# Mutating a minibinder against the control of competence regulator ComK

The target was the control of competence regulator ComK (YlbF/YmcA-like) from Cuneatibacter caecimuris.

Target sequence: MFSTLKEKLDFEYSNFYMLQMLSPKACIYRSAAEIDAKRRITRKLSTYHITSEDERKLLKLENLLDIIYDHLVDVEDFSDAMIINAAMDLISEVKDGK

Starting binder sequence: SNMEEEAKEMAKVVAEKVGSKKLGEELLKVMEEDPVLMMSFVQLFKIIQKKGDVTKEKVIIMLELLLIPAKNKEEKDVLEKMIEKAEN

Structure prediction before any mutation:
Amino acid sequence: MFSTLKEKLDFEYSNFYMLQMLSPKACIYRSAAEIDAKRRITRKLSTYHITSEDERKLLKLENLLDIIYDHLVDVEDFSDAMIINAAMDLISEVKDGK
Amino acid sequence: SNMEEEAKEMAKVVAEKVGSKKLGEELLKVMEEDPVLMMSFVQLFKIIQKKGDVTKEKVIIMLELLLIPAKNKEEKDVLEKMIEKAEN
Repeated sequence: MFSTLKEKLDFEYSNFYMLQMLSPKACIYRSAAEIDAKRRITRKLSTYHITSEDERKLLKLENLLDIIYDHLVDVEDFSDAMIINAAMDLISEVKDGK
Repeated sequence: SNMEEEAKEMAKVVAEKVGSKKLGEELLKVMEEDPVLMMSFVQLFKIIQKKGDVTKEKVIIMLELLLIPAKNKEEKDVLEKMIEKAEN
């Protein structure tokens, strides 16, 4: 399993990117914004300093990249600040014993 | 483990498409020391395989994506050599 958030996000991003590259051309054109946004999410969260405890909470979430991306789409805000806020909200929602 | 056995067989296919058995063996060696890289390799290969034939062009894309999780110069050098070999 992944020991760092960077490892997890790199794995999820590369899988997503391969799926886009194997898709028909029309699908690729529509996904350019998603490709860019997910790359930015990966980069920002890989370099942002969080506690080891908070990192462990994020490592538990399946499809973390998709969850954060979908939130940014919902709020129509793709800023670095919103990427961080989305991650912190997810951390606050992860509970032991769930 | 099953993943290691899968990676070994997949590396043979990748080596064939690249045109170098030696580079395929080098790739397997670096992956045996880096479970995250091995997992990425296996998952990307499975994505390609589910979408149809494993072609040289798809293998090149896979190798380029593996540069993202690669941790050190040895891993990156093997991947870059394989890409260069496959493109020539």

Every structure and every effect on binding described here was predicted by computation, not measured.

## Candidate 1: I47F, I48L and K71L

With I47F, I48L and K71L, the binder ranked far lower than the starting design, which served as the baseline. On binder helix 3, Ile47 had rested against the target's Asn15, Met18 and Leu19, and Ile48 against Met18. Lys71, in a binder loop, had formed a salt bridge with target Glu7.

The candidate could not be placed reliably on the target. Leucine cannot form a salt bridge, and phenylalanine may have been too bulky, but the effects of these mutations could not be separated.

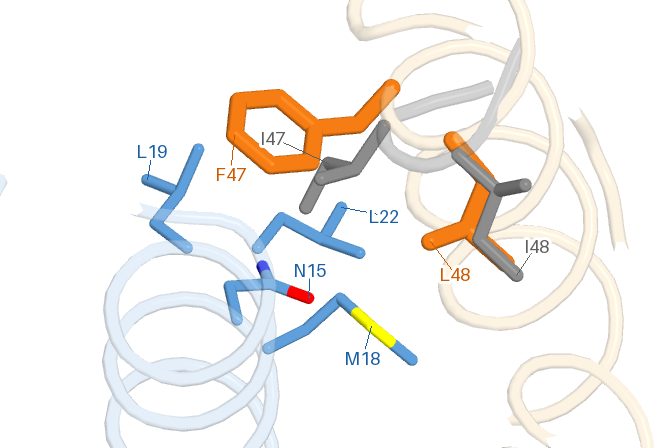
I47F and I48L are laid onto the earlier design's pose near target Asn15, Met18, Leu19 and Leu22, with old side chains gray, new ones orange and target residues blue. These views use one predicted model apiece and draw its polar contacts as dashes; the discussion ignores those that don't recur across predictions.

## Candidate 2: I61T

I61T made the predicted affinity much lower than the baseline's. Ile61, on binder helix 4, had touched the target's Met18 and Met21, and with threonine no dependable binding arrangement emerged. Threonine is branched like isoleucine but smaller and more polar, so in this background it may have covered the methionines poorly. The mutation was dropped.

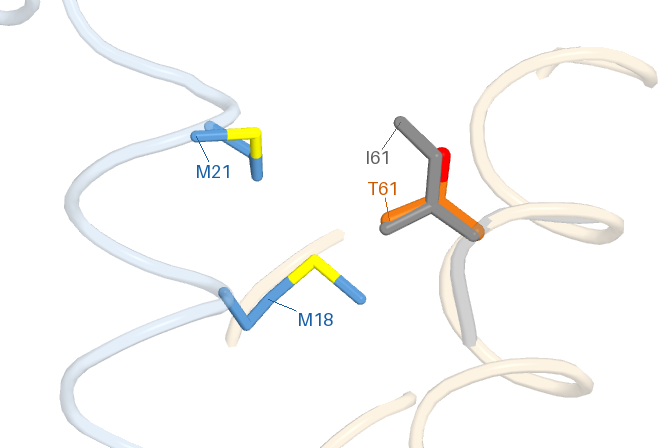
I61T is overlaid on the earlier design's pose beside target Met18 and Met21.

## Candidate 3: I68S

The I68S candidate was predicted to bind much more weakly than the baseline. Ile68, also on binder helix 4, had lain against target Asp10 and Tyr13. Serine left the position of the binder uncertain, perhaps because it offers so little nonpolar surface to a tyrosine ring. Isoleucine was retained.

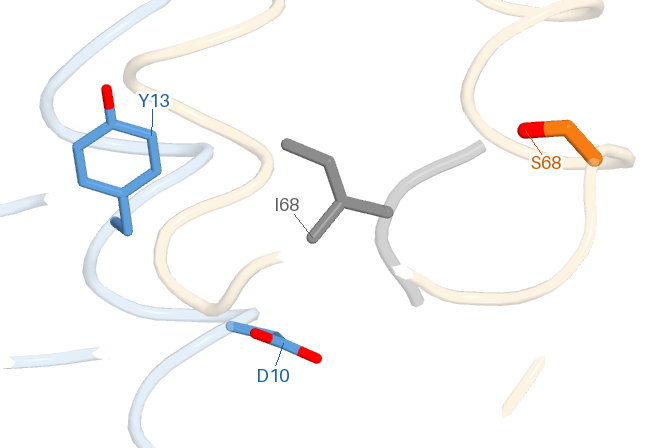
I68S is overlaid on the earlier design's pose with target Asp10 and Tyr13.

## Candidate 4: S40A

S40A ranked far lower than the baseline. Ser40, on binder helix 3, had only grazed target Phe11, yet removing its hydroxyl left no trustworthy model of the complex. So faint a contact did not explain the result. The starting design remained the baseline.

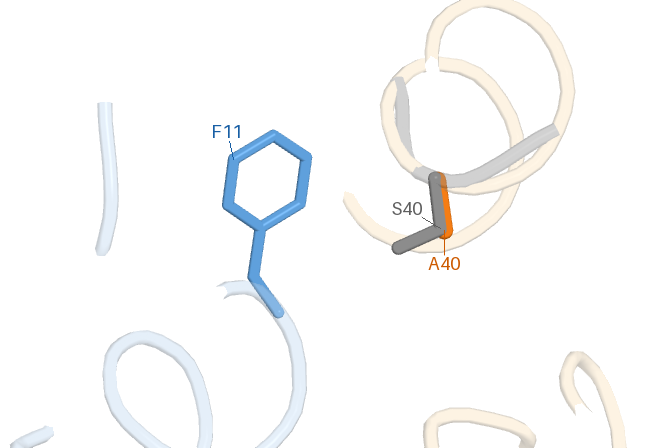
S40A is laid onto the earlier design's pose next to target Phe11.

## Candidate 5: I47V, I61T and L65A

Together, I47V, I61T and L65A gave a higher predicted affinity and became the new baseline. Each side chain got smaller. On binder helix 3, Val47 kept the contacts with target Met18 and Leu19 but no longer reached Asn15. On helix 4, Thr61 touched target Met21 and Leu22, where isoleucine had touched Met18 and Met21. Leu65 had leaned on target Tyr17 and Met18, whereas Ala65 only brushed those residues and Ser14.

Elsewhere, binder Leu44 gained a contact with target Asn15, and binder Ile68 extended to target Ser14 and Tyr17. Trimming the side chains may have let the helices settle differently against the target. No single mutation could be credited, and I61T had fared badly alone, so its effect evidently depended on its neighbours.

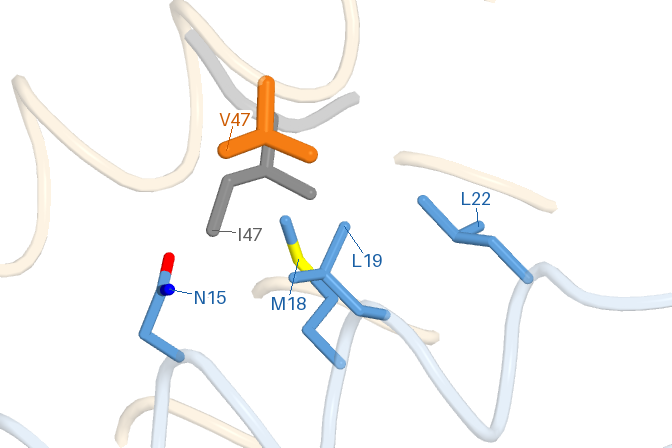
I47V is shown with target Asn15, Met18, Leu19 and Leu22.

## Candidate 6: S40F

Predicted affinity was much lower with S40F. Where the binder's serine had skimmed target Phe11, phenylalanine pressed against Asp10, Phe11 and Ser14. However, binder Met39 lost its contact with Phe11, and binder Lys71 lost its contact and salt bridge with target Glu7. The large ring probably made room for itself at the expense of existing interactions. The baseline stood.

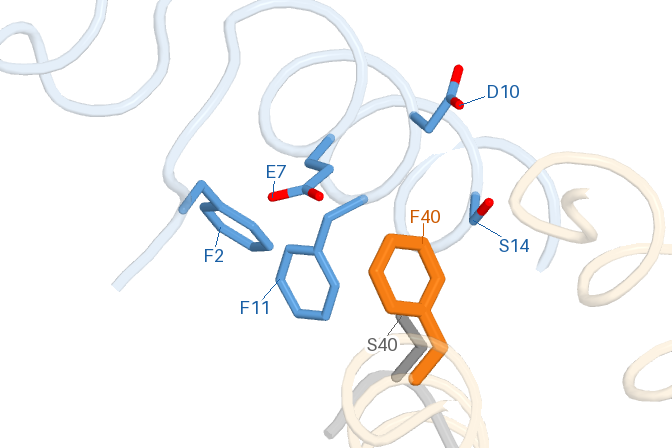
S40F is shown among target Phe2, Glu7, Asp10, Phe11 and Ser14.

## Candidate 7: L44Q

Carrying L44Q, the binder was predicted to bind more tightly, and the mutation was kept. Leu44, on binder helix 3, had contacted target Asn15 and Met18. Glutamine stayed against Met18 and added a hydrogen bond to target Ser14. The backbone of binder Ala65 also formed a hydrogen bond to Ser14, while binder Met62 lost touch with Met18.

Glutamine seemed suited to this boundary between polar and nonpolar surface. Its methylene groups can lie along a methionine while its amide pairs with a hydroxyl, which leucine cannot do.

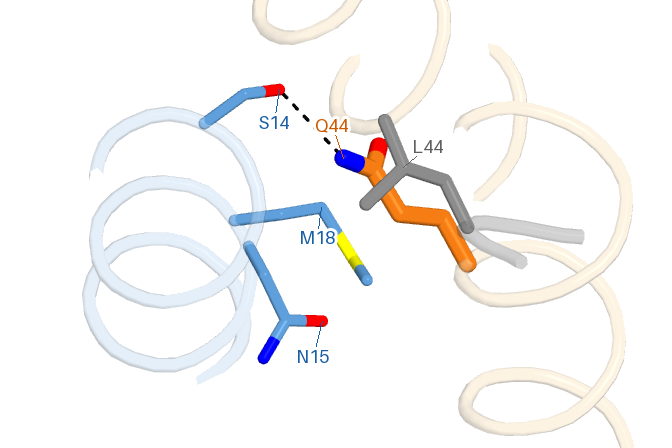
L44Q is shown with target Ser14, Asn15 and Met18.

## Candidate 8: I68E

I68E ranked far lower than the new baseline and was discarded. Binder Ile68 had spanned target Asp10, Tyr13, Ser14 and Tyr17. Glutamate still touched both tyrosines, and it added a hydrogen bond to Tyr17 and a salt bridge with target Arg39. It gave up Asp10 and Ser14, though, and binder Lys71 no longer lay against target Glu7. Binder Pro69 picked up Asp10, and binder Met62 returned to target Met18.

The new polar bonds may not have repaid the cost of stripping water from a carboxylate, especially near the acidic Asp10. As with serine, a polar residue appeared to be a poor substitute for isoleucine here.

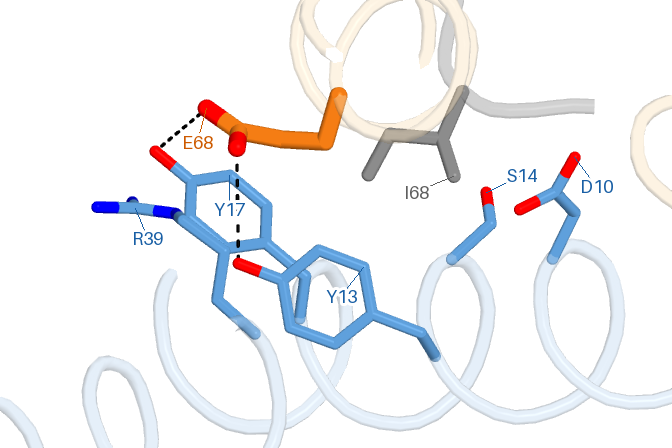
I68E is shown with target Asp10, Tyr13, Ser14, Tyr17 and Arg39.

## Candidate 9: Q44Y

The binder was predicted to bind much more weakly with Q44Y. Like glutamine, tyrosine hydrogen-bonded to target Ser14 and touched Met18. It also lay against Ser14 and Asn15 and hydrogen-bonded to the backbone of target Phe11 and Asn15. Binder Ile48 gained target Leu22, and binder Met62 gained Met18.

Against these gains, the binder lost the Ala65 backbone hydrogen bond and the Pro69 contact, both with target Ser14. The rigid ring may have crowded that part of the binder away from the serine. Gln44 stayed in the baseline.

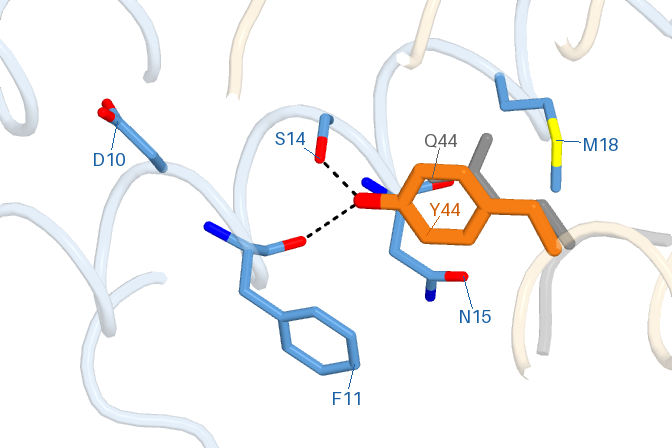
Q44Y is shown with target Asp10, Phe11, Ser14, Asn15 and Met18.

## Candidate 10: K58M, A65W and P69Y

Combining K58M, A65W and P69Y gave a far lower predicted affinity. In the baseline, Lys58 on binder helix 4 had touched target Leu22. Ala65 had contacted target Met18 and hydrogen-bonded to Ser14 through its backbone, and Pro69, in the following loop, had also met Ser14.

No reliable docking was found. Large aromatic rings could plausibly have obstructed the close approach to Ser14, although no mutation was tested separately. None was carried forward.

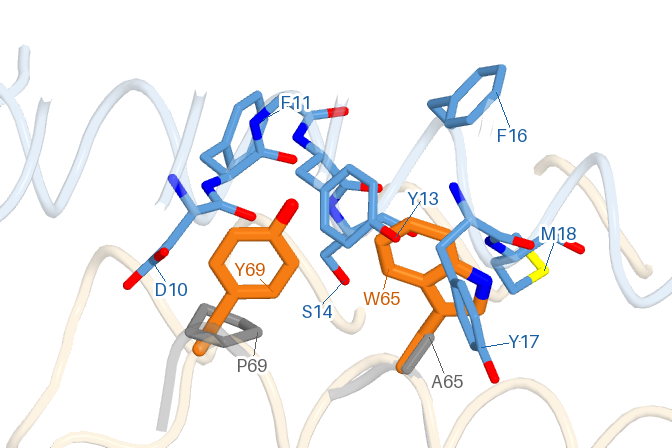
A65W and P69Y are laid onto the earlier design's pose near target residues including Tyr13, Ser14, Tyr17 and Met18.

## Candidate 11: Q44N, D53E and M82L

The candidate with Q44N, D53E and M82L ranked lower, leaving the baseline unchanged. Asn44 kept glutamine's hydrogen bond to target Ser14 and its contact with Met18, and added a hydrogen bond to Asn15. Binder Met62 again touched Met18. Binder positions 53, in a loop, and 82, on helix 5, made no lasting contact with the target before or after.

The contacts did not account for the decline. The shorter asparagine, which favors helices less than glutamine does, or either of the other mutations could have been responsible.

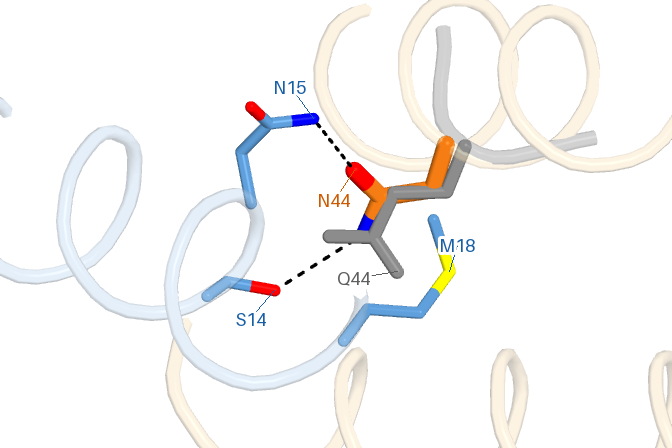
Q44N is shown with target Ser14, Asn15 and Met18.

## Candidate 12: K58L, I68W and K71H

K58L, I68W and K71H were together predicted to weaken binding greatly, and were set aside. They removed the binder's Lys58 from target Leu22, its Ile68 from the patch around target Tyr13 and Tyr17, and its Lys71 from target Glu7.

The resulting placement was too uncertain to assign new contacts. Tryptophan may have been oversized, and histidine, shorter than lysine and mostly uncharged at neutral pH, would be a poorer partner for glutamate. Which mattered most was unresolved.

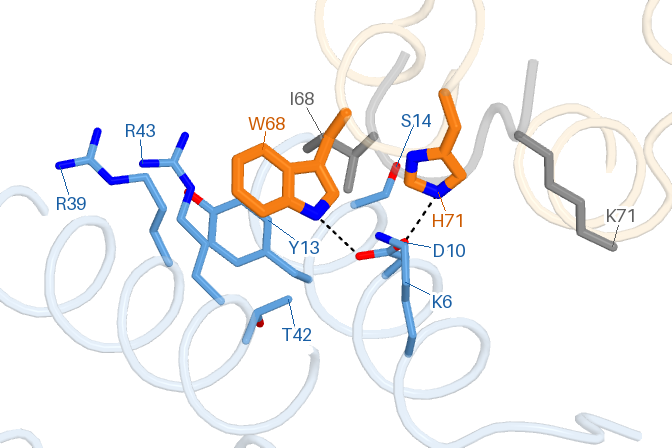
I68W and K71H are shown with target residues including Asp10, Tyr13, Ser14 and Arg39.

## Candidate 13: A65G

With A65G, predicted affinity was much lower than the baseline's. Glycine lost alanine's contact with target Met18 and its backbone hydrogen bond to target Ser14, which it now approached only faintly. Binder Met62 regained Met18.

Glycine has the same backbone groups for hydrogen bonding, so the loss probably reflected their positioning. Removing the methyl group takes away nonpolar surface and tends to loosen a helix. Alanine was retained.

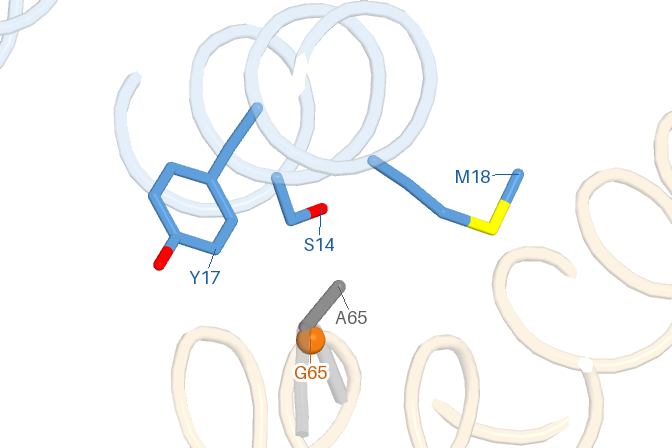
A65G is shown with target Ser14, Tyr17 and Met18.

## Candidate 14: S40A

In this background, S40A ranked higher and joined the baseline. By now binder Ser40 sat against target Phe11. Alanine preserved that contact, and binder Val36, a turn away on helix 3, gained one with the same ring.

A methyl group suits an aromatic face and, unlike the phenylalanine tried earlier, needs little room. The same mutation had ranked far lower in the starting design, so its benefit probably depended on the intervening mutations having brought position 40 closer to Phe11.

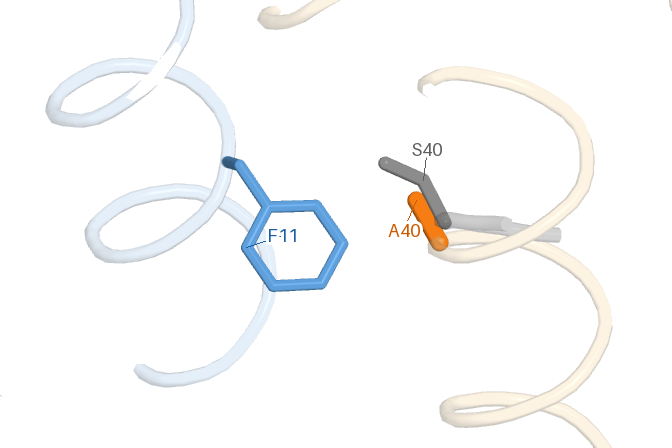
S40A is shown beside target Phe11.

## Candidate 15: V36Q

V36Q was predicted to bind more weakly than the baseline. Binder Val36 had nestled among target Phe2, Glu7 and Phe11. Glutamine kept only Phe2 of these and added a hydrogen bond to the backbone of target Met1. Binder Thr61 and Met62 both gained contacts with target Met18.

A hydrogen bond to a probably mobile chain end seemed a poor exchange for compact nonpolar contact with both phenylalanines. Valine stayed.

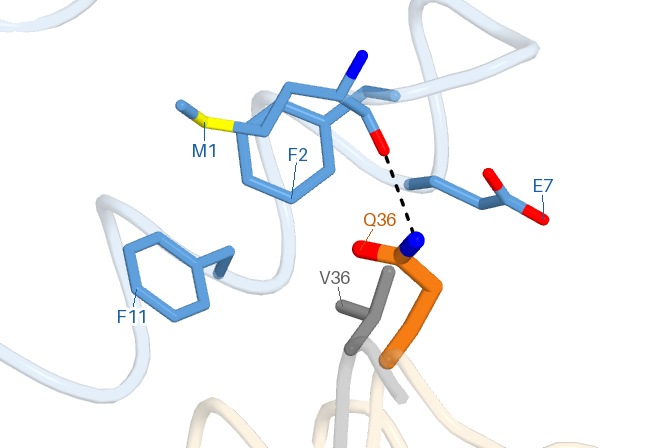
V36Q is shown with target Met1, Phe2, Glu7 and Phe11.

## Candidate 16: P69N

Predicted affinity was lower with P69N, which was not kept. Pro69, in the binder loop, had rested on target Asp10 and Ser14. Asparagine instead hydrogen-bonded to Ser14 and to the backbone of target Phe11, while the backbone bond from binder Ala65 to Ser14 disappeared. Asparagine may have competed for the serine, or the loop may have needed proline's rigidity.

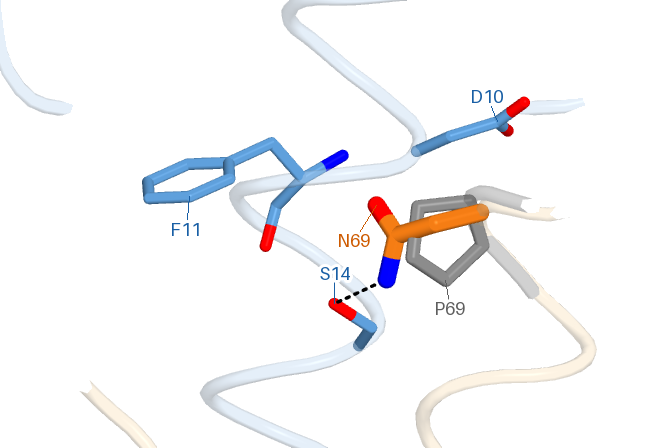
P69N is shown with target Asp10, Phe11 and Ser14.

## The final design

Candidate 14 was the best design overall. It carried S40A, L44Q, I47V, I61T and L65A, ranked far higher than the starting design, and had a confidently predicted interface.

Final binder sequence: SNMEEEAKEMAKVVAEKVGSKKLGEELLKVMEEDPVLMMAFVQQFKVIQKKGDVTKEKVITMLEALLIPAKNKEEKDVLEKMIEKAEN

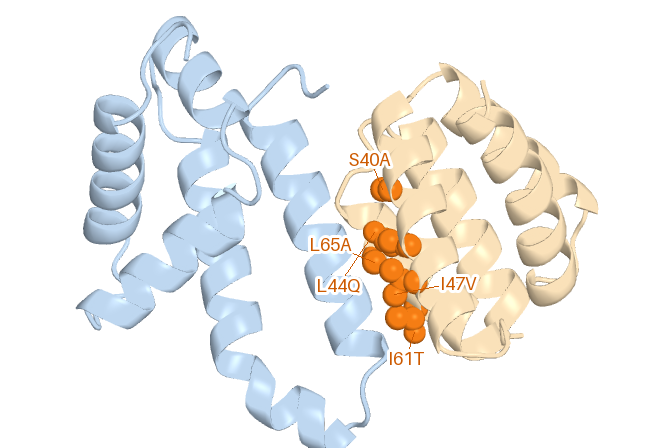
The whole final complex is shown with the target pale blue, the binder pale orange and the side chains that differ from the start as orange spheres.

## What the predictions favored for this target

The favored binder laid helices 3 and 4 along the target helix running from Glu7 to Leu22. At one end, the predictions preferred modest nonpolar side chains: binder Val36, Met39 and Ala40 covered target Phe11, with the first two also reaching Phe2. At the other end, binder Val47, Ile48, Lys51, Lys58 and Thr61 shared the hydrophobic patch of target Met18, Leu19, Met21 and Leu22, although the individual preferences of these positions were less well established.

In the middle, the predictions favored glutamine at binder position 44, which in the final model hydrogen-bonded to target Ser14 and Asn15 while touching Met18. They also favored alanine at 65, with its backbone bonded to Ser14, a branched hydrophobic residue at 68 against target Tyr13 and Tyr17, and proline at 69. Binder Lys71 supplied a positive charge for target Glu7, though it was never mutated alone.

The predictions disfavored aromatic rings at binder positions 40 and 44, glycine at 65, and the polar replacements tried at 36, 68 and 69. Extra contacts often accompanied a lower rank when established ones were displaced, and both I61T and S40A showed that a mutation had to be judged in the background that carried it.